# Editing a minibinder against a DUF6301 family protein

The target is a DUF6301 family protein from Cellulomonadaceae, possibly a single domain of it. Its site spans several strands, part of a helix, arginine-bearing loops and a loop near the C-terminus.

Target sequence: MTETAHATSDDLRSILTAFSEAGWPVPRAEVVAIAERLGWTVRSDTERGIMFMTGLPYRRARADCLLLEDHLGQLTIGLTDRVDGDDAASREPLRAIERDLVAAAAEVLGEPSGSSAGRPRTYWDLDAGARIAVENTGDRVILAVLGKQVADVERAEARLGVDPDRVVGTDPEPA

Starting 66-residue minibinder: MLAVRTKNGKIYYPERDEDVYSLRFIDDDGEKRSVYYLPGADEDSLHRVLARKGFSPTEYEIIEVE

Computed backbone of the complex, before any changes:
């Protein structure tokens, strides 16, 4: 029996504490400083993004940061190896891992602010308007850290009932 | 119109699909992906959707073509 390798609760706790306690909005230099304190290394750095290697003990142990106006827009942190998302036997262990990681995140962040029914994503809205979410993408579990600008789009999508996978350019107006 | 250039220099051009542009490319895992956008969609919105779809922003550029 082979288990999908994934982050431990302690690894997740360290990450969640660092970003939930960050001074939002988080500029590029502070994203890098936080990552360095977590023991991550920069693999690639461009105008629009930073790729980190997290050093966690699975393949694809990386975090990808989208920068918007030189601040953290979205940070996507791989919490598991990738599996074959078209294979039901591969997807089943991911659901169990997702539930465990959501529970571990709730121990740090408290009661979730909500969840998405269409794409498994449990999220916590922070006081500054940022959002942290645990998501099962179908082929892995990720932690998403969203700056207010991106989180506002997600909140608007939910409020207006629009498809988050819609044609780009039909984004809801900000409140 | 907007295209995607990947790190190896390959450019993925949009195709017209009725009233929208269809942009199809291969992610860093070799999976074929697609995104649709309206004429005039802003670059930041495309970046947000690509990041949501799991594409690393260090692995591509959005470029204007024509």
């Amino acid at each position: 029996m082979t288990e999908t390798a994934h982050a431990t609760s302690d690894d997740l706790r360290s990450i969640l504490t660092a970003f939930s306690e960050a001074g939002w909005p988080v500029p590029r230099a502070e994203v890098v400083a936080i990552a360095e304190r977590l023991g991550w290394t920069v693999r690639s750095d461009t105008e629009r993004g930073i790729m980190f290697m997290t050093g966690l003990p699975y393949r694809r142990a990386r975090a990808d940061c989208l920068l918007l106006e030189d601040h953290l827009g979205q940070l996507t942190i791989g919490l598991t190896d990738r599996v074959d998302g078209d294979d039901a036997a591969s997807r089943e262990p991911l659901r169990a891992i997702e539930r465990d990681l959501v529970a571990a995140a709730a121990e740090v962040l408290g009661e979730p602010s909500g969840s998405s029914a269409g794409r498994p994503r449990t999220y916590w809205d922070l006081d500054a308007g940022a959002r942290i979410a645990v998501e099962n993408t179908g082929d892995r579990v990720i932690l998403a850290v969203l700056g207010k600008q991106v989180a506002d789009v997600e909140r608007a999508e939910a409020r207006l009932g629009v498809d988050p996978d819609r044609v780009v350019g039909t984004d809801p107006e900000p409140a | 119109m907007l295209a995607v250039r990947t790190k190896n220099g390959k450019i993925y051009y949009p195709e017209r699909d009725e009233d929208v542009y269809s942009l199809r490319f291969i992610d860093d895992d070799g999976e074929k992906r697609s995104v649709y956008y309206l004429p005039g969609a802003d670059e930041d919105s495309l970046h947000r959707v690509l990041a949501r779809k799991g594409f690393s922003p260090t692995e591509y550029e959005i470029i204007e073509v024509e």

All structures and outcomes here are computed predictions, not measurements. Each step edits the parent sequence, meaning the best design so far. Residues belong to the binder unless marked as the target's.

## Step 1: A51T, R52H

Problem: In the binder's helix, A51 rests on target L66, while R52 bonds to target E157 and P164. Do A51T and R52H reduce the predicted hold?

Solution: Yes, the modelled hold is reduced, so the parent sequence stays. T51 only grazes target L66 and Q74, and H52 meets target R119 and E135. These contacts may not repay the lost salt bridge to target E157.

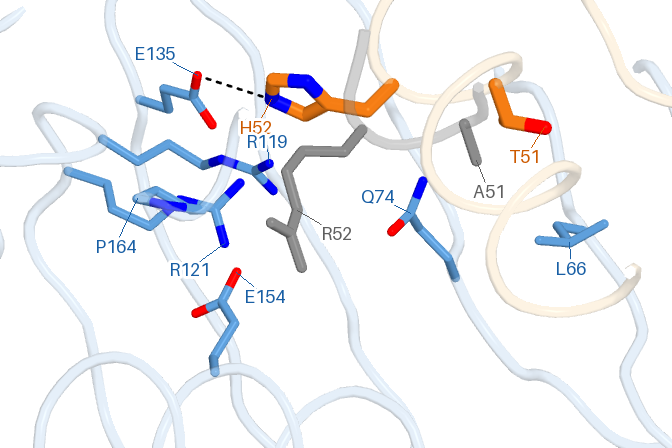
R52H and A51T, with old side chains gray, new ones orange and target residues, including L66, Q74, R119 and E135, blue. In every panel, a dashed line is a polar contact in that particular model; only those that persist from model to model count as bonds in the text.

## Step 2: Y36F, L38A, A41R, E43D

Problem: Y36 and L38 pair backbones with target V168, which A41 also touches; E43 bridges to target R48. Do Y36F, L38A, A41R and E43D impair predicted binding?

Solution: Yes, predicted binding is impaired, and the edits are dropped. D43 keeps the salt bridge, but A38 and R41 make no lasting contact. The backbone pairing disappears, a likely cause.

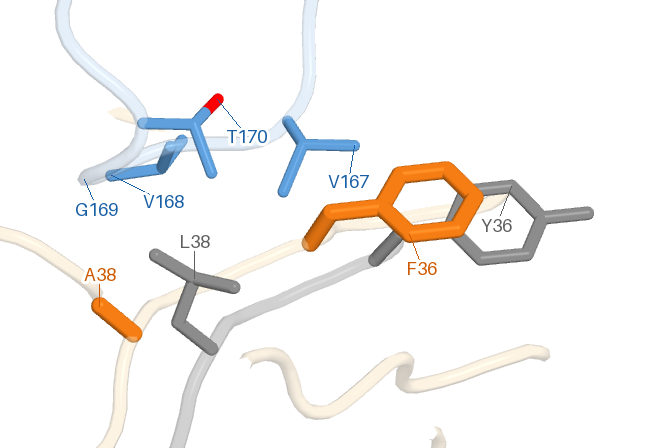
Y36F and L38A beside target V167 through T170.

## Step 3: D44E, S45Y

Problem: Helical D44 contacts target R48 and L68, and S45 hydrogen-bonds to target D171. With D44E and S45Y, is predicted binding less or more avid?

Solution: Less avid in the prediction, so neither is kept. E44 still touches target L68 and Y45 reaches target V168, but losing the old salt bridge and hydrogen bond probably outweighs that packing.

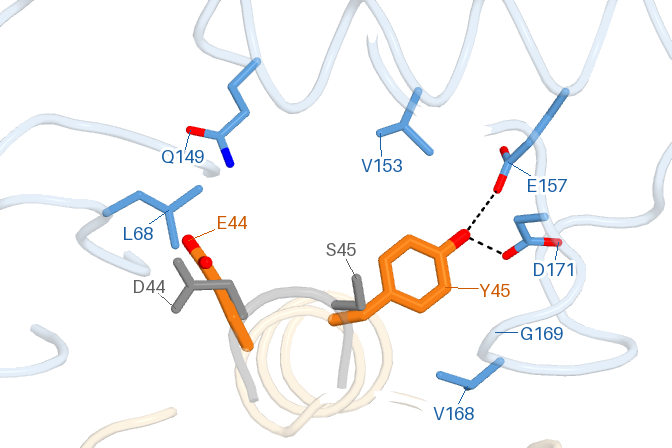
S45Y and D44E with target L68, V168 and D171.

## Step 4: L38Y, A51R

Problem: Loop residue L38 lies against target V167, G169 and T170, and A51 against target L66. Do L38Y and A51R loosen the modelled hold?

Solution: Yes, the modelled hold is far weaker, and both are discarded. The binder cannot be placed reliably, so crowding by the larger side chains is only a guess.

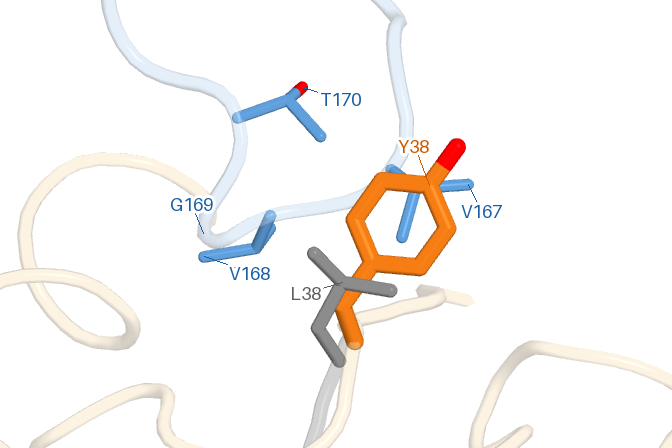
L38Y laid onto the earlier pose, beside target V167 through T170.

## Step 5: K7D, V20F, V49L, P57I

Problem: K7 grazes target S44, V20 and V49 touch target V167 and V168 respectively, and loop residue P57 sits on target G49, C65 and L66. Do K7D, V20F, V49L and P57I impair predicted binding?

Solution: Yes, predicted binding suffers greatly, and the parent sequence stands. No dependable arrangement emerges to show which edit is responsible.

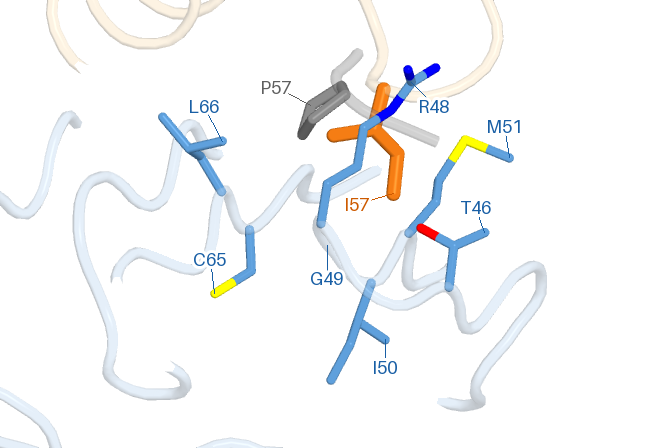
P57I with target G49, C65 and L66.

## Step 6: D29W, P57L

Problem: Loop residue D29 forms salt bridges with target R60 and R82, and P57 lies on the target's strands. Is the D29W, P57L variant expected to bind less or more avidly?

Solution: Far less avidly, by prediction, and it is set aside. Its placement is uncertain, though losing an acid near arginines or proline's rigidity could matter.

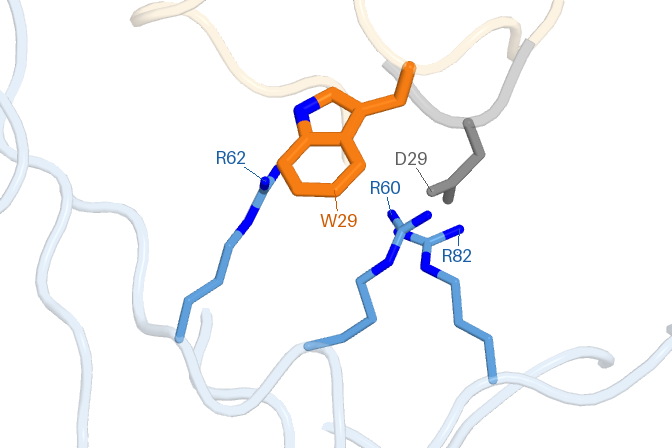
D29W laid onto the earlier pose, near target R60, R62 and R82.

## Step 7: Y37F, A41L, L46R, A51I

Problem: Y37 and A41 touch target V168, L46 brushes it, and A51 meets target L66. Do Y37F, A41L, L46R and A51I reduce the predicted hold?

Solution: Yes, the predicted hold drops sharply, and none is retained. There is no trustworthy pose; added bulk and charge near a nonpolar valine are possible causes.

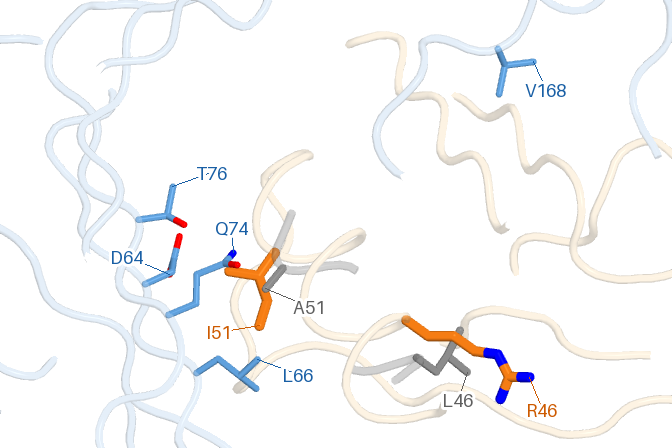
A51I and L46R with target L66, Q74 and V168.

## Step 8: Y36E, H47Y, R48I, T58A

Problem: Strand residue Y36 contacts target V167 and V168. In the helix, H47 touches target R48 and L66, and binder R48 meets target V150 and D171. Loop residue T58 covers target S44, T46 and G49 through M51. Do Y36E, H47Y, R48I and T58A impair predicted binding?

Solution: No, predicted binding improves, and all four enter the parent sequence. E36 and Y47 preserve the earlier contacts, while I48 settles against target L68 and V150. Backbone hydrogen bonds now link A58 to target S44 and P57 to target T46. Alanine may let the loop sit closer, and isoleucine plausibly suits its nonpolar neighbours, but no edit can be credited alone.

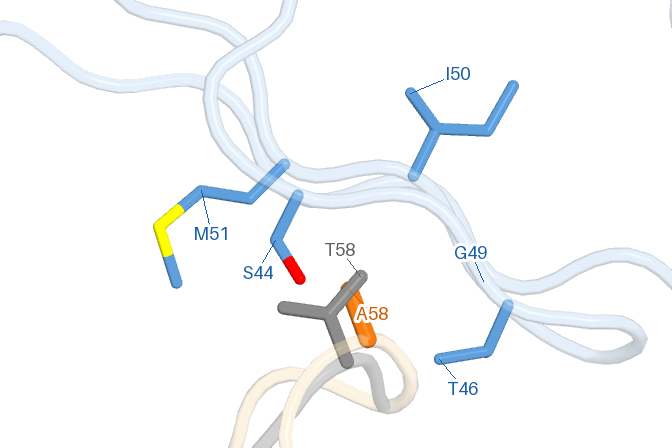
T58A with target S44, T46 and G49 through M51.

## Step 9: D44L, L46W

Problem: In the helix, D44 bridges to target R48, and L46 now leans on target V168. Do D44L and L46W make modelled binding less or more avid?

Solution: Much less avid in the model, so both are dropped. L44 touches target L68 but cannot form the salt bridge. W46 meets target V167, and E36 loses its backbone pairing, suggesting that the bulky ring displaces the target's loop.

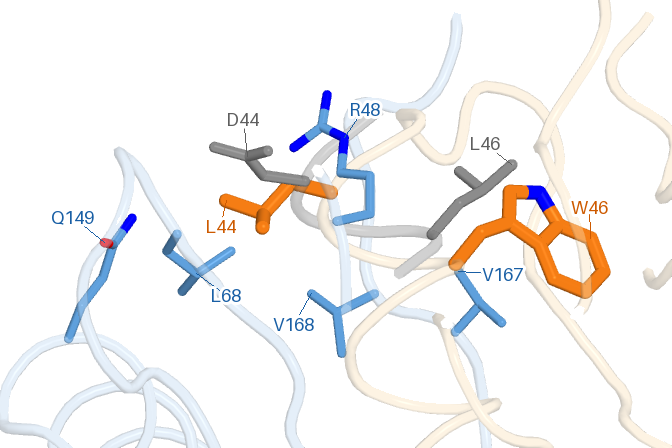
D44L and L46W with target R48, L68, V167 and V168.

## Step 10: D29V, Y37N, Y47F, A58V

Problem: D29 pairs with target R60 and R62, Y37 touches target V168, Y47 lies on target R48 and L66, and A58 bonds to target S44. Do D29V, Y37N, Y47F and A58V weaken the computed hold?

Solution: Yes, the computed hold is greatly reduced, and the parent sequence stays. F47 and V58 still pack, but V29 and N37 disengage, and the backbone bonds at positions 36 and 58 vanish. These losses probably add up.

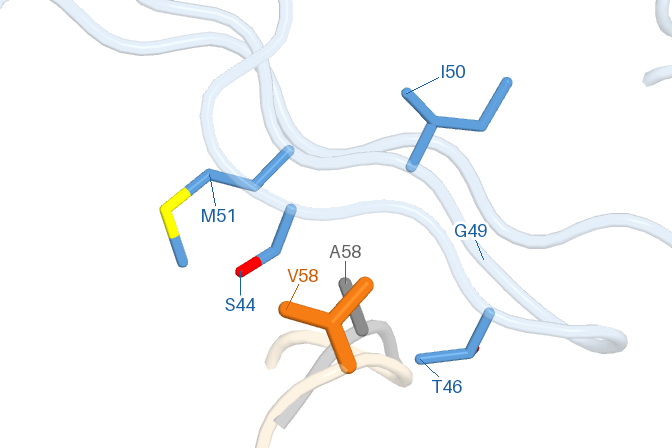
A58V with target S44, T46 and M51.

## Step 11: E31Y, L38V

Problem: Strand residue E31 skims target R82, and L38 lines the target's C-terminal loop. Do E31Y and L38V impair predicted binding?

Solution: No, predicted binding is about the same, and the parent sequence is unchanged. Y31 remains peripheral. V38 packs less but keeps the backbone bond to target V168, which may matter more than the side chain.

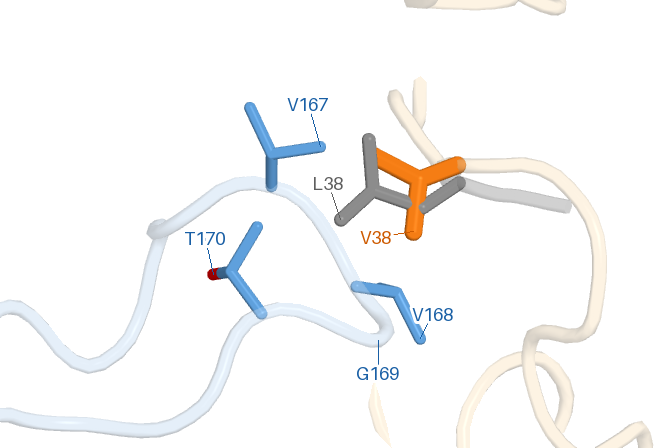
L38V beside target V167 through T170.

## Step 12: Y47W, A58R

Problem: Y47 rests on target R48 and L66, and A58 nestles against target S44 and G49 through M51. Should the Y47W, A58R variant bind less or more avidly in the model?

Solution: It is predicted to bind far less avidly and is discarded. W47 keeps the same partners, but R58 sits near target R62, and the backbone bonds at positions 57 and 58 are lost. Crowding and charge repulsion are plausible causes.

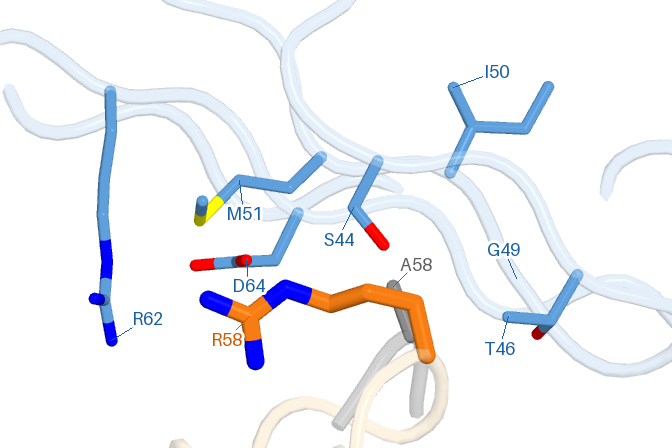
A58R with target S44, M51 and R62.

## Step 13: L38A, A51Q

Problem: L38 touches target V167, G169 and T170, and A51 touches target L66. Do L38A and A51Q reduce the predicted hold?

Solution: No, the predicted hold becomes firmer, and both are carried forward. A38 retains its backbone bond to target V168. Q51 hydrogen-bonds to the backbones of target D64 and Q74 and the side chains of target Q74 and T76. Glutamine's amide both donates and accepts hydrogen bonds, which may explain the gain, although its effect is not isolated.

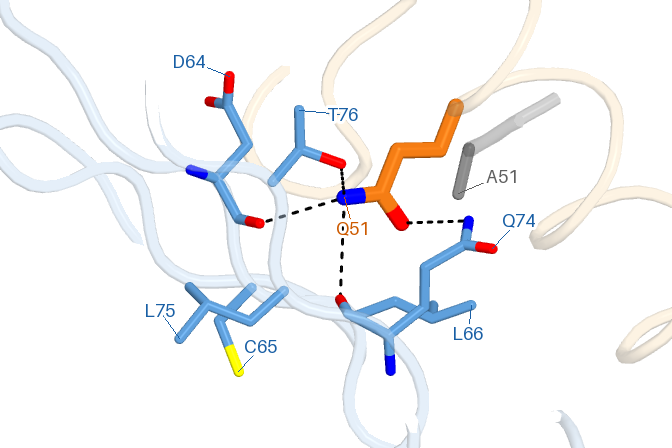
A51Q with target D64, Q74 and T76.

## Step 14: D29E, R52Q

Problem: D29 bridges to target R60 and R82, while R52 now sits near the similarly charged target R119. Do D29E and R52Q impair modelled binding?

Solution: No, modelled binding is essentially intact, and the parent sequence stays. E29 preserves the bridges, and Q52 hydrogen-bonds to target Q74 and R119. The contacts do not explain why this brings no gain.

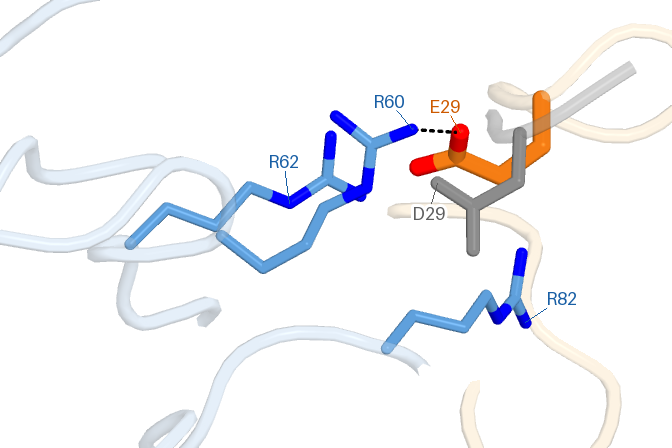
D29E with target R60, R62 and R82.

## Step 15: E31L, Y47W, Q51R, Y60F

Problem: E31 and Y60 graze target R82 and T46 respectively, Y47 covers target R48 and L66, and Q51 bonds to target D64, Q74 and T76. With E31L, Y47W, Q51R and Y60F, is predicted binding less or more avid?

Solution: Predicted binding is far less avid, so none is kept. L31 and F60 lose touch, while W47 retains its partners. R51 packs against target D64 and L66 but hydrogen-bonds only to target T76, so the thinner network probably contributes.

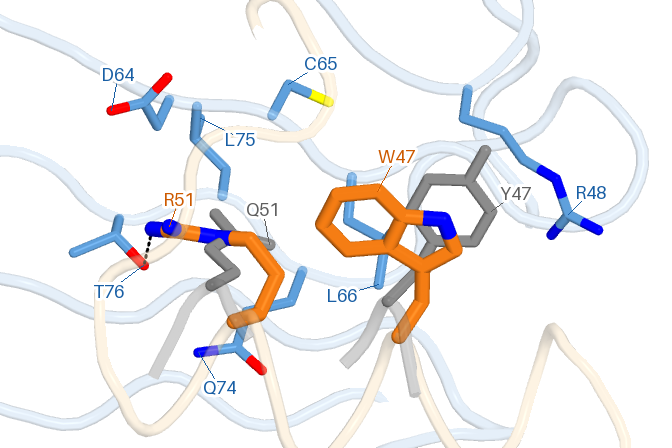
Q51R and Y47W with target R48, D64, L66 and T76.

## Step 16: E31N, Y37H, R52K, P57E

Problem: E31 brushes target R82, Y37 touches target V168, R52 neighbours target R119, and P57 contacts target T46, G49 and L66. Do E31N, Y37H, R52K and P57E reduce the expected hold?

Solution: Yes, the expected hold falls steeply, and the edits are rejected. No reliable pose remains. Every replacement of P57 shares this result, which implicates the proline, though other edits always accompany it.

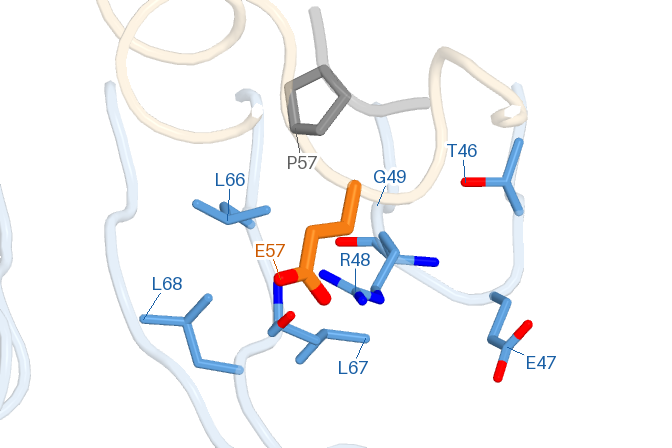
P57E laid onto the earlier pose, near target T46, G49 and L66.

## What this target wants from a binder

The best design, from step 13, carries Y36E, L38A, H47Y, R48I, A51Q and T58A. Its interface is confidently modelled, and its predicted binding is far better than the starting design's.

Final sequence: MLAVRTKNGKIYYPERDEDVYSLRFIDDDGEKRSVEYAPGADEDSLYIVLQRKGFSPAEYEIIEVE

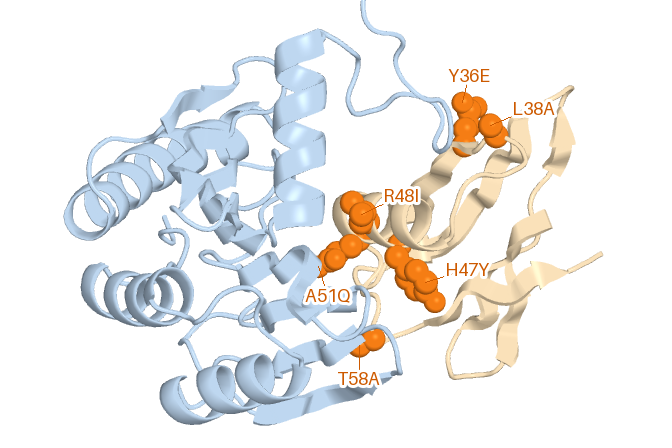
The final complex, with the target pale blue, the binder pale orange and side chains that differ from the start as orange spheres.

Because edits come in groups, individual preferences remain inferences. Against the target's strands, the predictions favor proline at binder position 57, a small residue at 58, and glutamine at 51 to bond with target D64, Q74 and T76. They also favor tyrosine at 47 together with a nonpolar residue at 48, facing target L66 and V150.

Backbone pairing of positions 36 and 38 with target V168 appears more important than large side chains there. Acids at 28 and 29 complement target R60, R62 and R82, as those at 43 and 44 complement target R48.

The predictions disfavor variants that replace P57, put bulk or positive charge at 46 or 58, remove the acid at 29 or 44, or break the pairing with the target's C-terminal loop.